# Mutating a minibinder against a bacterial lipoprotein

Target, a bacterial lipoprotein: MVQRKPTAMLMAVVFAIAMTGCPGTFPPPPYDATGTYTGTWKGKSNEDNPQRVKECPLQIVLTHNPAADFPEDHLVQGIVTIDYSCIEFPEWAETPPSSVVEVGGVLQDNGTLSLISGGCTTALCVVLTLTGAGVDEDGDGLLDSYSGAWAYTILLAGVEPFGFTGKFQVSVAE

Starting minibinder: QLTYTFEDGNLVRAEQNGLIFILDYTPEIDDDDDDDDKIIQRVLITVEYNGMSAEIVQDVELN

This is the structural model for those sequences.
């Protein structure tokens, strides 16, 4: 199951950043991403006759410590809640048991926020990637909106991957 | 558990429970002469697990 406390692995990522970074490669993050964000995603499946999702609910809850020492100030953790009623899963891909997907992510110096999740149960892996721009609209240092590219993919040995690609947009919920 | 690898401030690899994500960034481009404020970054994400793979192309508007 997906590890909920990546403390030891975060320390390994921290060390890798220090070994590959140059001075000035890691400026302070442009915003605090901590918050609850709601909105939607849209896209289409990779099937020969694609499913089309026009507007499906999406919630993202993020934790971030932008005041921490490098590299923790560039790391984000959280969860993404996906409304599976928008998706017709193929018969070979048992519906994943949870619509709550734990994510980790990285906030880049240009404001790009990438969220990545992957976890396997027995023989089925769920992969979620979100890459997009975070915007601090009123300049108060807090992320207000986050939008970009959406991909949700299911992998199973011996079967073509099933998934959706498209876009997402969320805004701070309060 | 998650492991992240960075090069020059960009996430280039992540690994979780046997899943491997490889991220490859195309240089930023201005793809519209009539709209000079659009900058697109293409990210190719390869996901690998036990000899299986999938490729995801994401075009991210940077502004």
């Amino acid at each position: 199951m997906v590890q909920r406390k990546p403390t030891a692995m975060l320390m390994a990522v921290v060390f890798a950043i220090a070994m590959t970074g140059c001075p000035g490669t890691f400026p302070p993050p442009p915003y605090d991403a901590t918050g609850t964000y709601t909105g939607t995603w849209k896209g289409k499946s990779n099937e020969d006759n694609p499913q089309r999702v026009k507007e499906c609910p999406l919630q993202i809850v993020l934790t971030h410590n932008p005041a921490a020492d490098f590299p923790e100030d560039h790391l984000v953790q959280g969860i993404v809640t996906i409304d599976y009623s928008c998706i017709e899963f193929p018969e070979w891909a048992e519906t994943p048991p949870s619509s709550v997907v734990e994510v980790g992510g990285v906030l880049q110096d240009n404001g790009t926020l990438s969220l990545i999740s992957g976890g396997c149960t027995t023989a089925l892996c769920v992969v979620l990637t979100l890459t997009g721009a975070g915007v601090d609209e009123d300049g108060d240092g807090l992320l207000d909106s986050y939008s970009g590219a959406w991909a949700y993919t299911i992998l199973l040995a011996g079967v073509e991957p099933f998934g959706f690609t498209g876009k997402f947009q969320v805004s701070v919920a309060e | 558990q998650l492991t992240y690898t960075f090069e020059d401030g960009n996430l280039v690899r992540a690994e979780q429970n046997g899943l491997i994500f490889i991220l490859d960034y195309t240089p930023e481009i201005d793809d519209d002469d009539d709209d000079d404020d659009k900058i697109i970054q293409r990210v190719l994400i390869t996901v690998e697990y036990n000899g299986m793979s999938a490729e995801i192309v994401q075009d991210v508007e940077l502004n």

None of these binders was made or tested, so every structure and binding outcome is a prediction.

## Step 1: Q1Y, V47Y, Y49I

Predicted affinity after Q1Y, V47Y and Y49I stood below that of the parent, the starting design. The mutations added a ring at the binder's N-terminus and exchanged aromatic and branched side chains on strand 4. Neither design docked reliably, so contacts could not explain the decline.

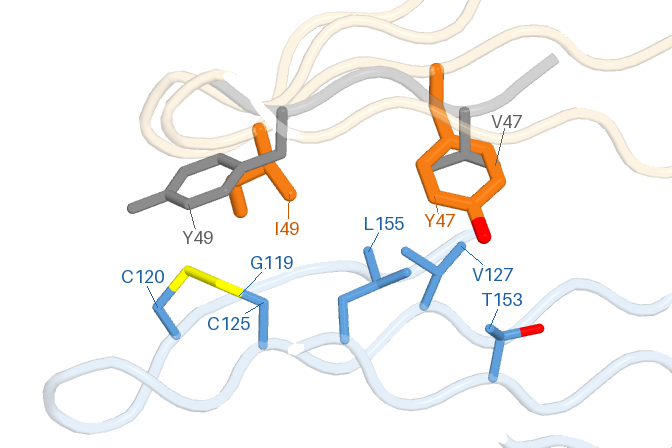
Y49I and V47Y near target Cys120, Cys125 and Val127, with old side chains in gray, new ones in orange and target residues in blue. Here and below, any dashes link polar atoms that lie close in one sampled model; the text goes by what most predictions agree on, which may be fewer bonds.

## Step 2: N17V, Q58L

The N17V/Q58L mutant was expected to bind less avidly than the parent. Two binder amides, in a loop and on strand 5, became hydrophobic, and the binding mode remained uncertain.

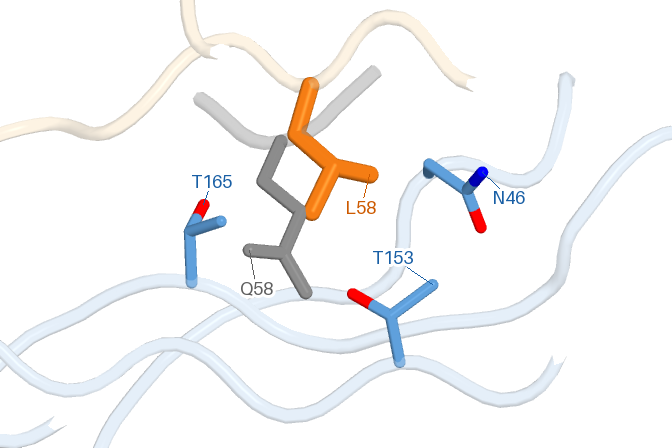
Q58L near target Asn46, Thr153 and Thr165, with the old binder overlaid on the new pose.

## Step 3: L2R, L19M, F21L, L62V

Introducing L2R, L19M, F21L and L62V left predicted affinity about the same. These changes near the binder's ends and on strand 3 yielded no dependable interface, and the starting design stayed the parent.

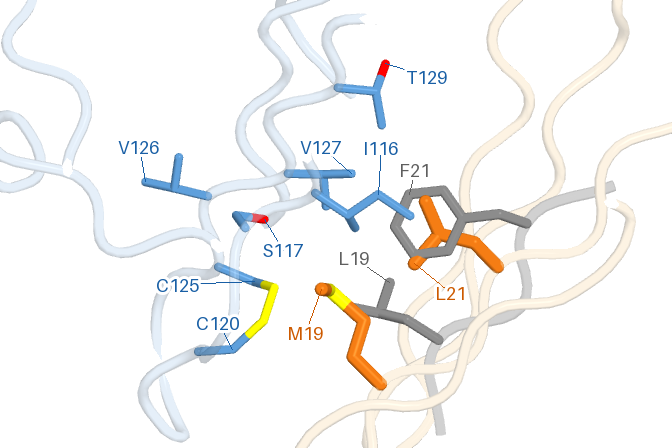
L19M and F21L near target Ile116, Cys120 and Val127.

## Step 4: Q1E, A14V, F21Y

The Q1E/A14V/F21Y variant was dropped for weaker predicted binding. The binder gained an acid at its N-terminus, bulk on strand 2 and a hydroxyl on strand 3. With its placement still unresolved, the cause was unclear.

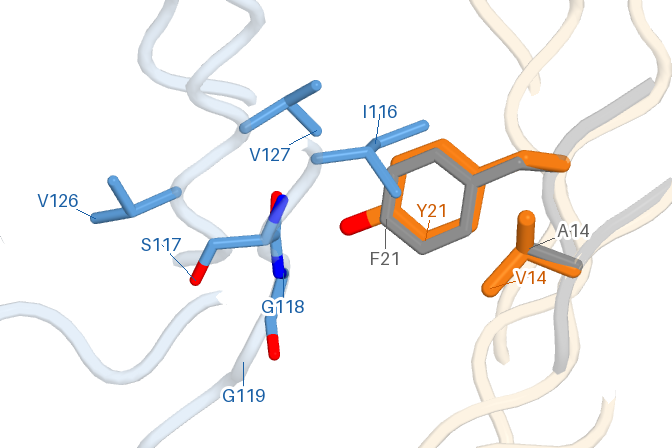
F21Y and A14V near target Ile116, Ser117 and Val127, with the old binder superimposed on the new pose.

## Step 5: Y4F, L23F

For the binder carrying Y4F and L23F, modelled association was strongly favored over the parent, which it replaced. A well-defined complex now emerged. On strand 1, binder Phe4 nestled against target Ile17, Leu75, Gly105, Val106 and Ile116, and formed a backbone hydrogen bond with target Ala18. Binder Phe23, on strand 3, only grazed target Ile116.

Removing tyrosine's hydroxyl plausibly let the ring settle into this nonpolar patch without burying a polar group, although neither mutation was tried alone.

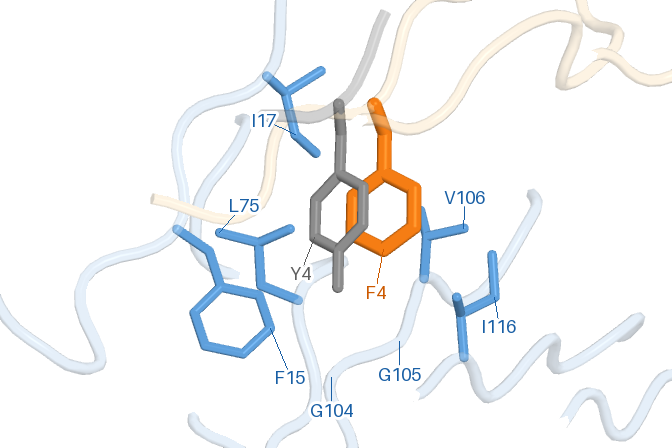
Y4F among target Leu75, Gly105, Val106 and Ile116.

## Step 6: L2A, E7V, M52A

Applied to the new parent, L2A, E7V and M52A were predicted to be highly detrimental, and the defined binding mode vanished. Binder Leu2 had rested on target Phe15 and Gly104, while binder Met52, on strand 5, had covered target Leu155, Leu156 and Ala157. Binder Glu7 had no lasting partner, so trimming the two hydrophobic side chains was the likelier cause.

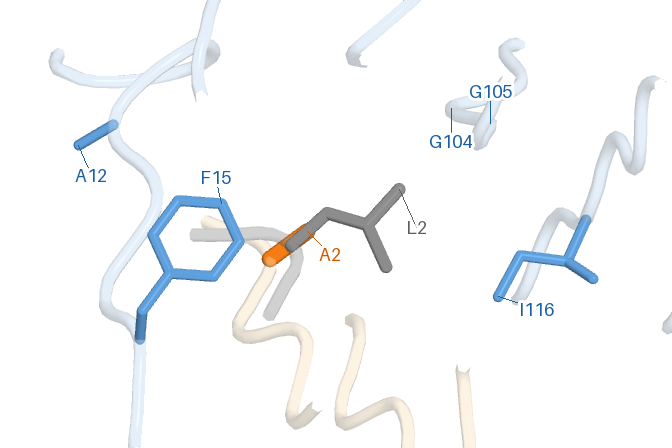
L2A near target Phe15, Gly104 and Gly105.

## Step 7: L2F, F6I, S53T

Computed affinity after L2F, F6I and S53T stood above the parent's, and all three were carried forward. In the binder's N-terminal loop, Phe2 lay against target Ile116 and Ser117, leaving leucine's former partners. On strand 1, binder Ile6 kept target Val106 but gave up Met19, Gln108 and a backbone bond to Thr20. Binder Thr53, like serine before it, merely brushed the target.

Elsewhere, binder Leu11 reached target Val106, and binder Tyr49 hydrogen-bonded to the backbone of target Thr121. Trading contacts with the target's N-terminal segment for more around its strands may have helped.

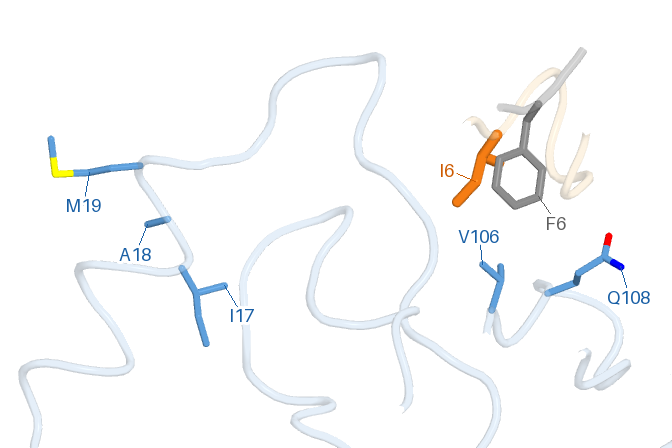
F6I near target Met19, Val106 and Gln108.

## Step 8: N10L, V43T

The N10L/V43T mutant was expected to bind less tightly than the parent. Binder position 10, on strand 2, skimmed target Gln108 before and after, and binder position 43, on strand 4, made no persistent contact. Binder Met52 lost target Leu124, but the contacts offered no clear explanation.

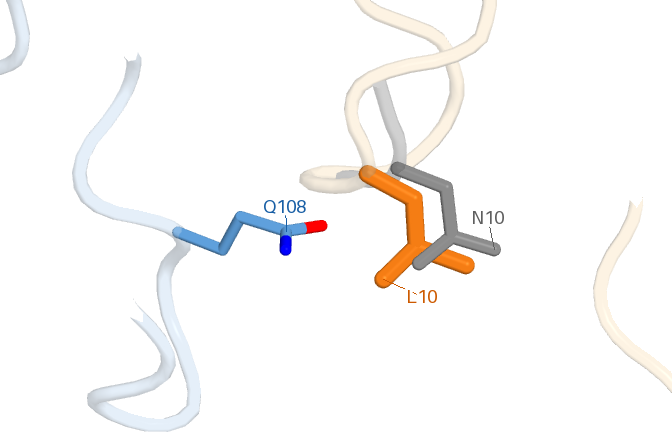
N10L beside target Gln108.

## Step 9: N10F, F21Q, N50Q, E61D

Introducing N10F, F21Q, N50Q and E61D lowered predicted affinity. Binder Phe21 had spanned target Ile116, Val127 and Thr129, whereas glutamine made a hydrogen bond to the backbone of target Ser117. Lengthening the binder's loop residue Asn50 broke its bond to the backbone of target Thr122. Binder positions 10 and 61 remained peripheral.

The binder shifted, gaining a backbone bond between its Gly9 and target Asp109 but separating its Phe4 from target Ile116. The new contacts apparently could not repay the lost packing and loop bonds.

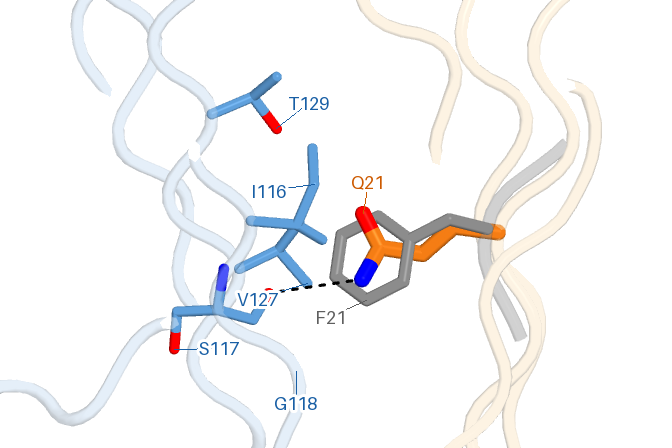
F21Q near target Ile116, Ser117, Val127 and Thr129.

## Step 10: F4L, L19I, F21L

The F4L/L19I/F21L variant was discarded, with far weaker predicted binding and no reliable docking. In the parent, binder Phe4 and Phe21 both pressed on target Ile116, and binder Leu19 lay over target Gly118 and Cys120. All three replacements were hydrophobic, suggesting that shape mattered too. A flat ring can cover the backbone left exposed at glycines, such as target Gly104 and Gly105, more fully than leucine can.

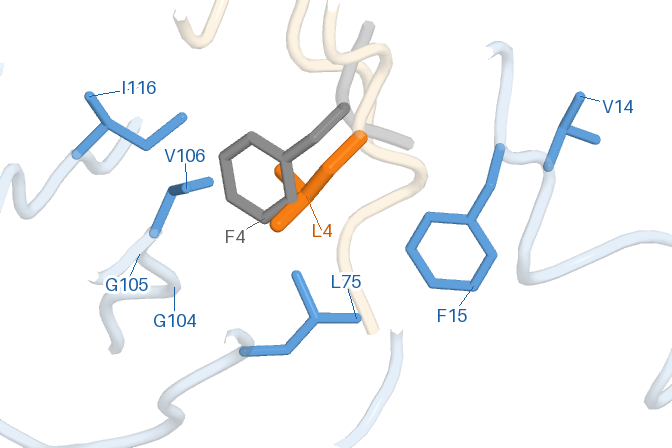
F4L near target Gly104, Gly105, Val106 and Ile116.

## Step 11: V47S, V60L

For the binder carrying V47S and V60L, modelled association was strongly disfavored relative to the parent. On strand 4, binder Val47 had sat against target Val127, which serine scarcely reached, and binder Asn50 also lost its bond to target Thr122. On strand 5, binder Leu60 retained valine's contact with target Thr131. That made the small, polar serine facing a hydrophobic surface the stronger suspect.

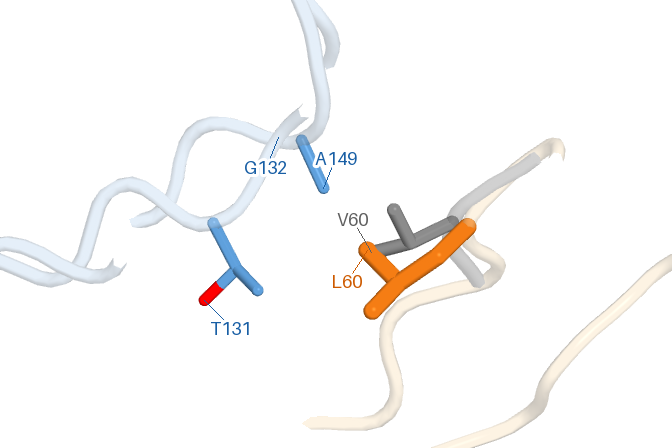
V60L near target Thr131, Gly132 and Ala149.

## Step 12: A14N, A54L, L62I

Applied to the parent, A14N, A54L and L62I were predicted to harm binding severely. Binder positions 14 and 62 made only glancing contacts either way. On strand 5, binder Ala54 had met target Leu155, and leucine also reached target Val127 and Thr153. However, the binder moved, and its Phe2 and Phe4 both left target Ile116. The added bulk may have levered it out of a better fit.

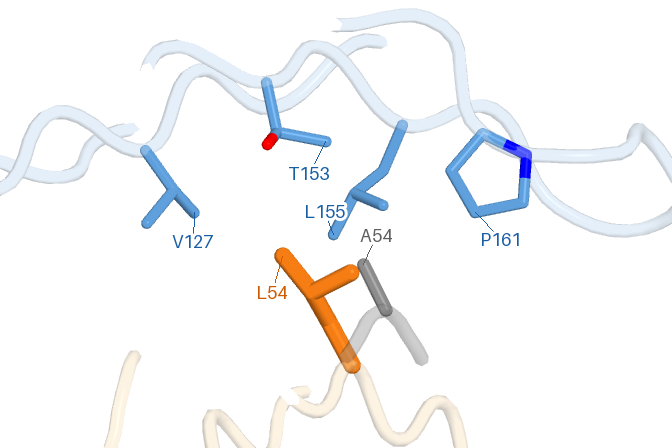
A54L near target Val127, Thr153 and Leu155.

## Step 13: F2I, F4Y, L11K, L62N

Predicted affinity after F2I, F4Y, L11K and L62N fell far below the parent's, and the complex became ill-defined. The binder lost its ring on target Ile116 and Ser117, regained the hydroxyl at position 4, and acquired a charge where its Leu11 had met target Val106. Any of these could have spoiled nonpolar packing, whereas binder Leu62 had been marginal.

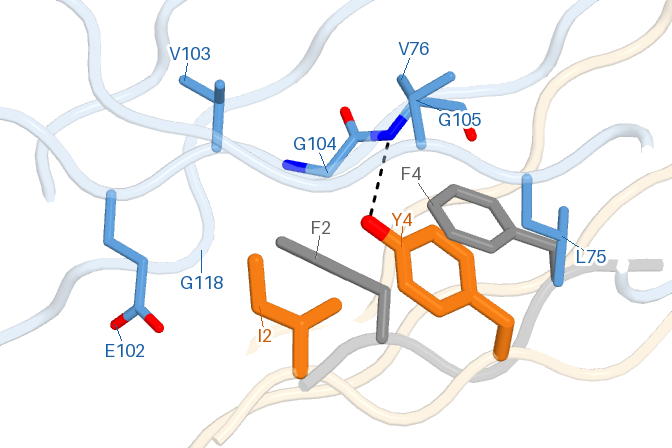
F4Y and F2I near target Leu75, Val103, Gly104 and Gly105.

## Step 14: G9T, A14W, M52F

The G9T/A14W/M52F mutant was expected to bind far less avidly than the parent, and it had no trustworthy placement. Binder Met52 had fitted among target Ala123, Leu124, Leu155, Leu156 and Ala157, an uneven surface that may suit a flexible chain better than a ring. Binder Gly9 and Ala14 had lightly touched target Gln108 and Ile116, respectively, so enlarging either could also have caused crowding.

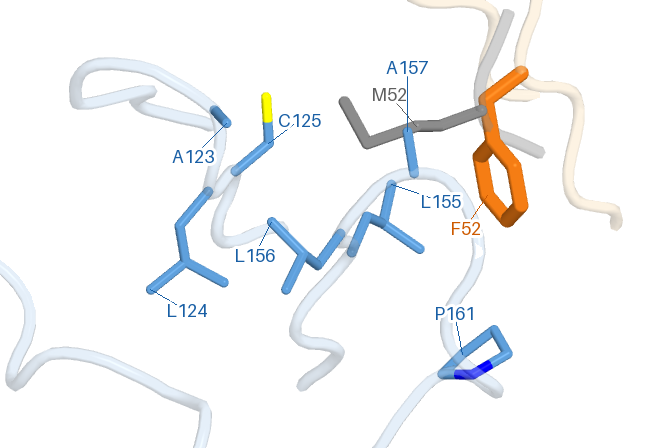
M52F near target Ala123, Leu124, Leu155 and Leu156.

## Step 15: V47A, Y49K, N50H

Introducing V47A, Y49K and N50H sharply lowered computed affinity. Binder Tyr49 had covered target Cys120 and Cys125 while bonding to target Thr121, but lysine kept only Cys120. Binder His50 lost asparagine's bond to target Thr122, while binder Ala47 still met target Val127. A loosened hold on this target loop probably contributed.

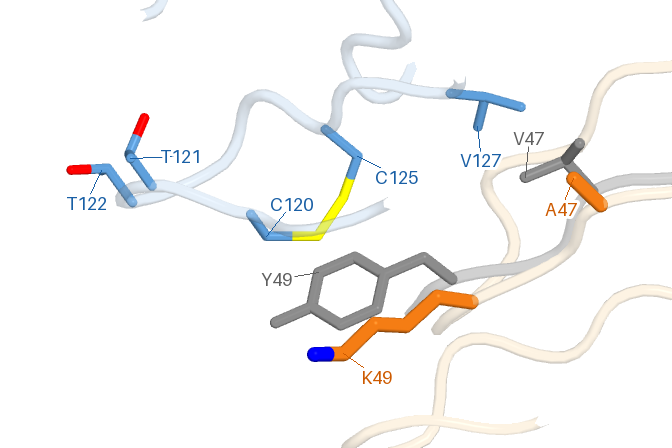
Y49K and V47A near target Cys120, Thr121, Cys125 and Val127.

## Step 16: N10L, P27L, D30K, E61Q

The N10L/P27L/D30K/E61Q variant was a keeper, predicted to bind better than the parent. Binder Leu10 now leaned on target Gln108, which asparagine had only grazed. Binder Gly9 gained a backbone bond to target Asp109, and binder Gln58 settled against target Thr131.

The other three new side chains had no stable target partner. Since N10L also appeared in the decline at step 8, its companions may have mattered indirectly, perhaps through strand geometry or charge.

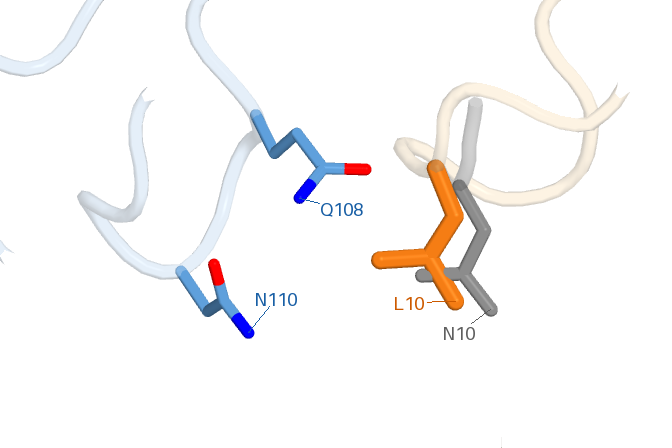
N10L near target Gln108 and Asn110.

## The resulting design

Step 16 gave the best design, predicted to bind far better than the start. It carried L2F, Y4F, F6I, N10L, L23F, P27L, D30K, S53T and E61Q.

Final sequence: QFTFTIEDGLLVRAEQNGLIFIFDYTLEIKDDDDDDDKIIQRVLITVEYNGMTAEIVQDVQLN

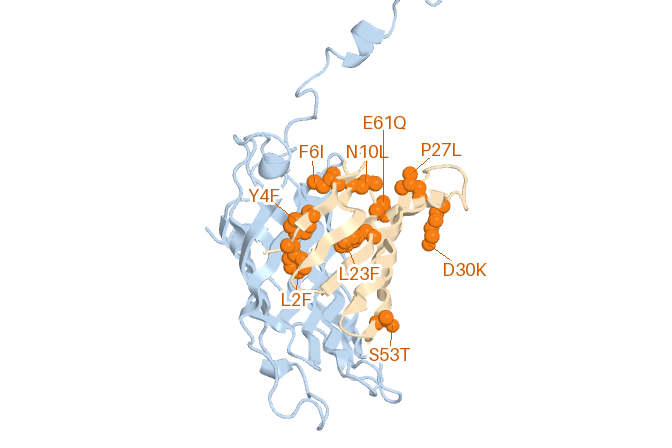
The final complex, with the target in pale blue, the binder in pale orange and side chains that differ from the start as orange spheres.

## What this target wants

The predictions favored a hydrophobic sheet face with aromatics gathered around target Ile116, although grouped mutations make each preference an inference. Binder Phe2, Phe4, Phe21 and Phe23 all met that residue, with Phe4 also covering target Gly104 and Gly105. Aliphatic side chains filled out the surface: binder Ile6 and Leu11 on target Val106, binder Leu19 on target Cys120, binder Val47 on target Val127, and the flexible binder Met52 around target Leu155.

Polar groups were favored where they had partners. Binder Tyr49 and Asn50 bonded to the backbone of target Thr121 and Thr122, and binder Gln58 to target Thr129, Thr131 and Ala149.

The predictions disfavored designs that replaced the binder's phenylalanines at 2, 4 or 21, put polar residues at 11 or 47, exchanged Met52 for alanine or phenylalanine, added bulk at 14 or 54, or broke the hydrogen bonds from 49 and 50.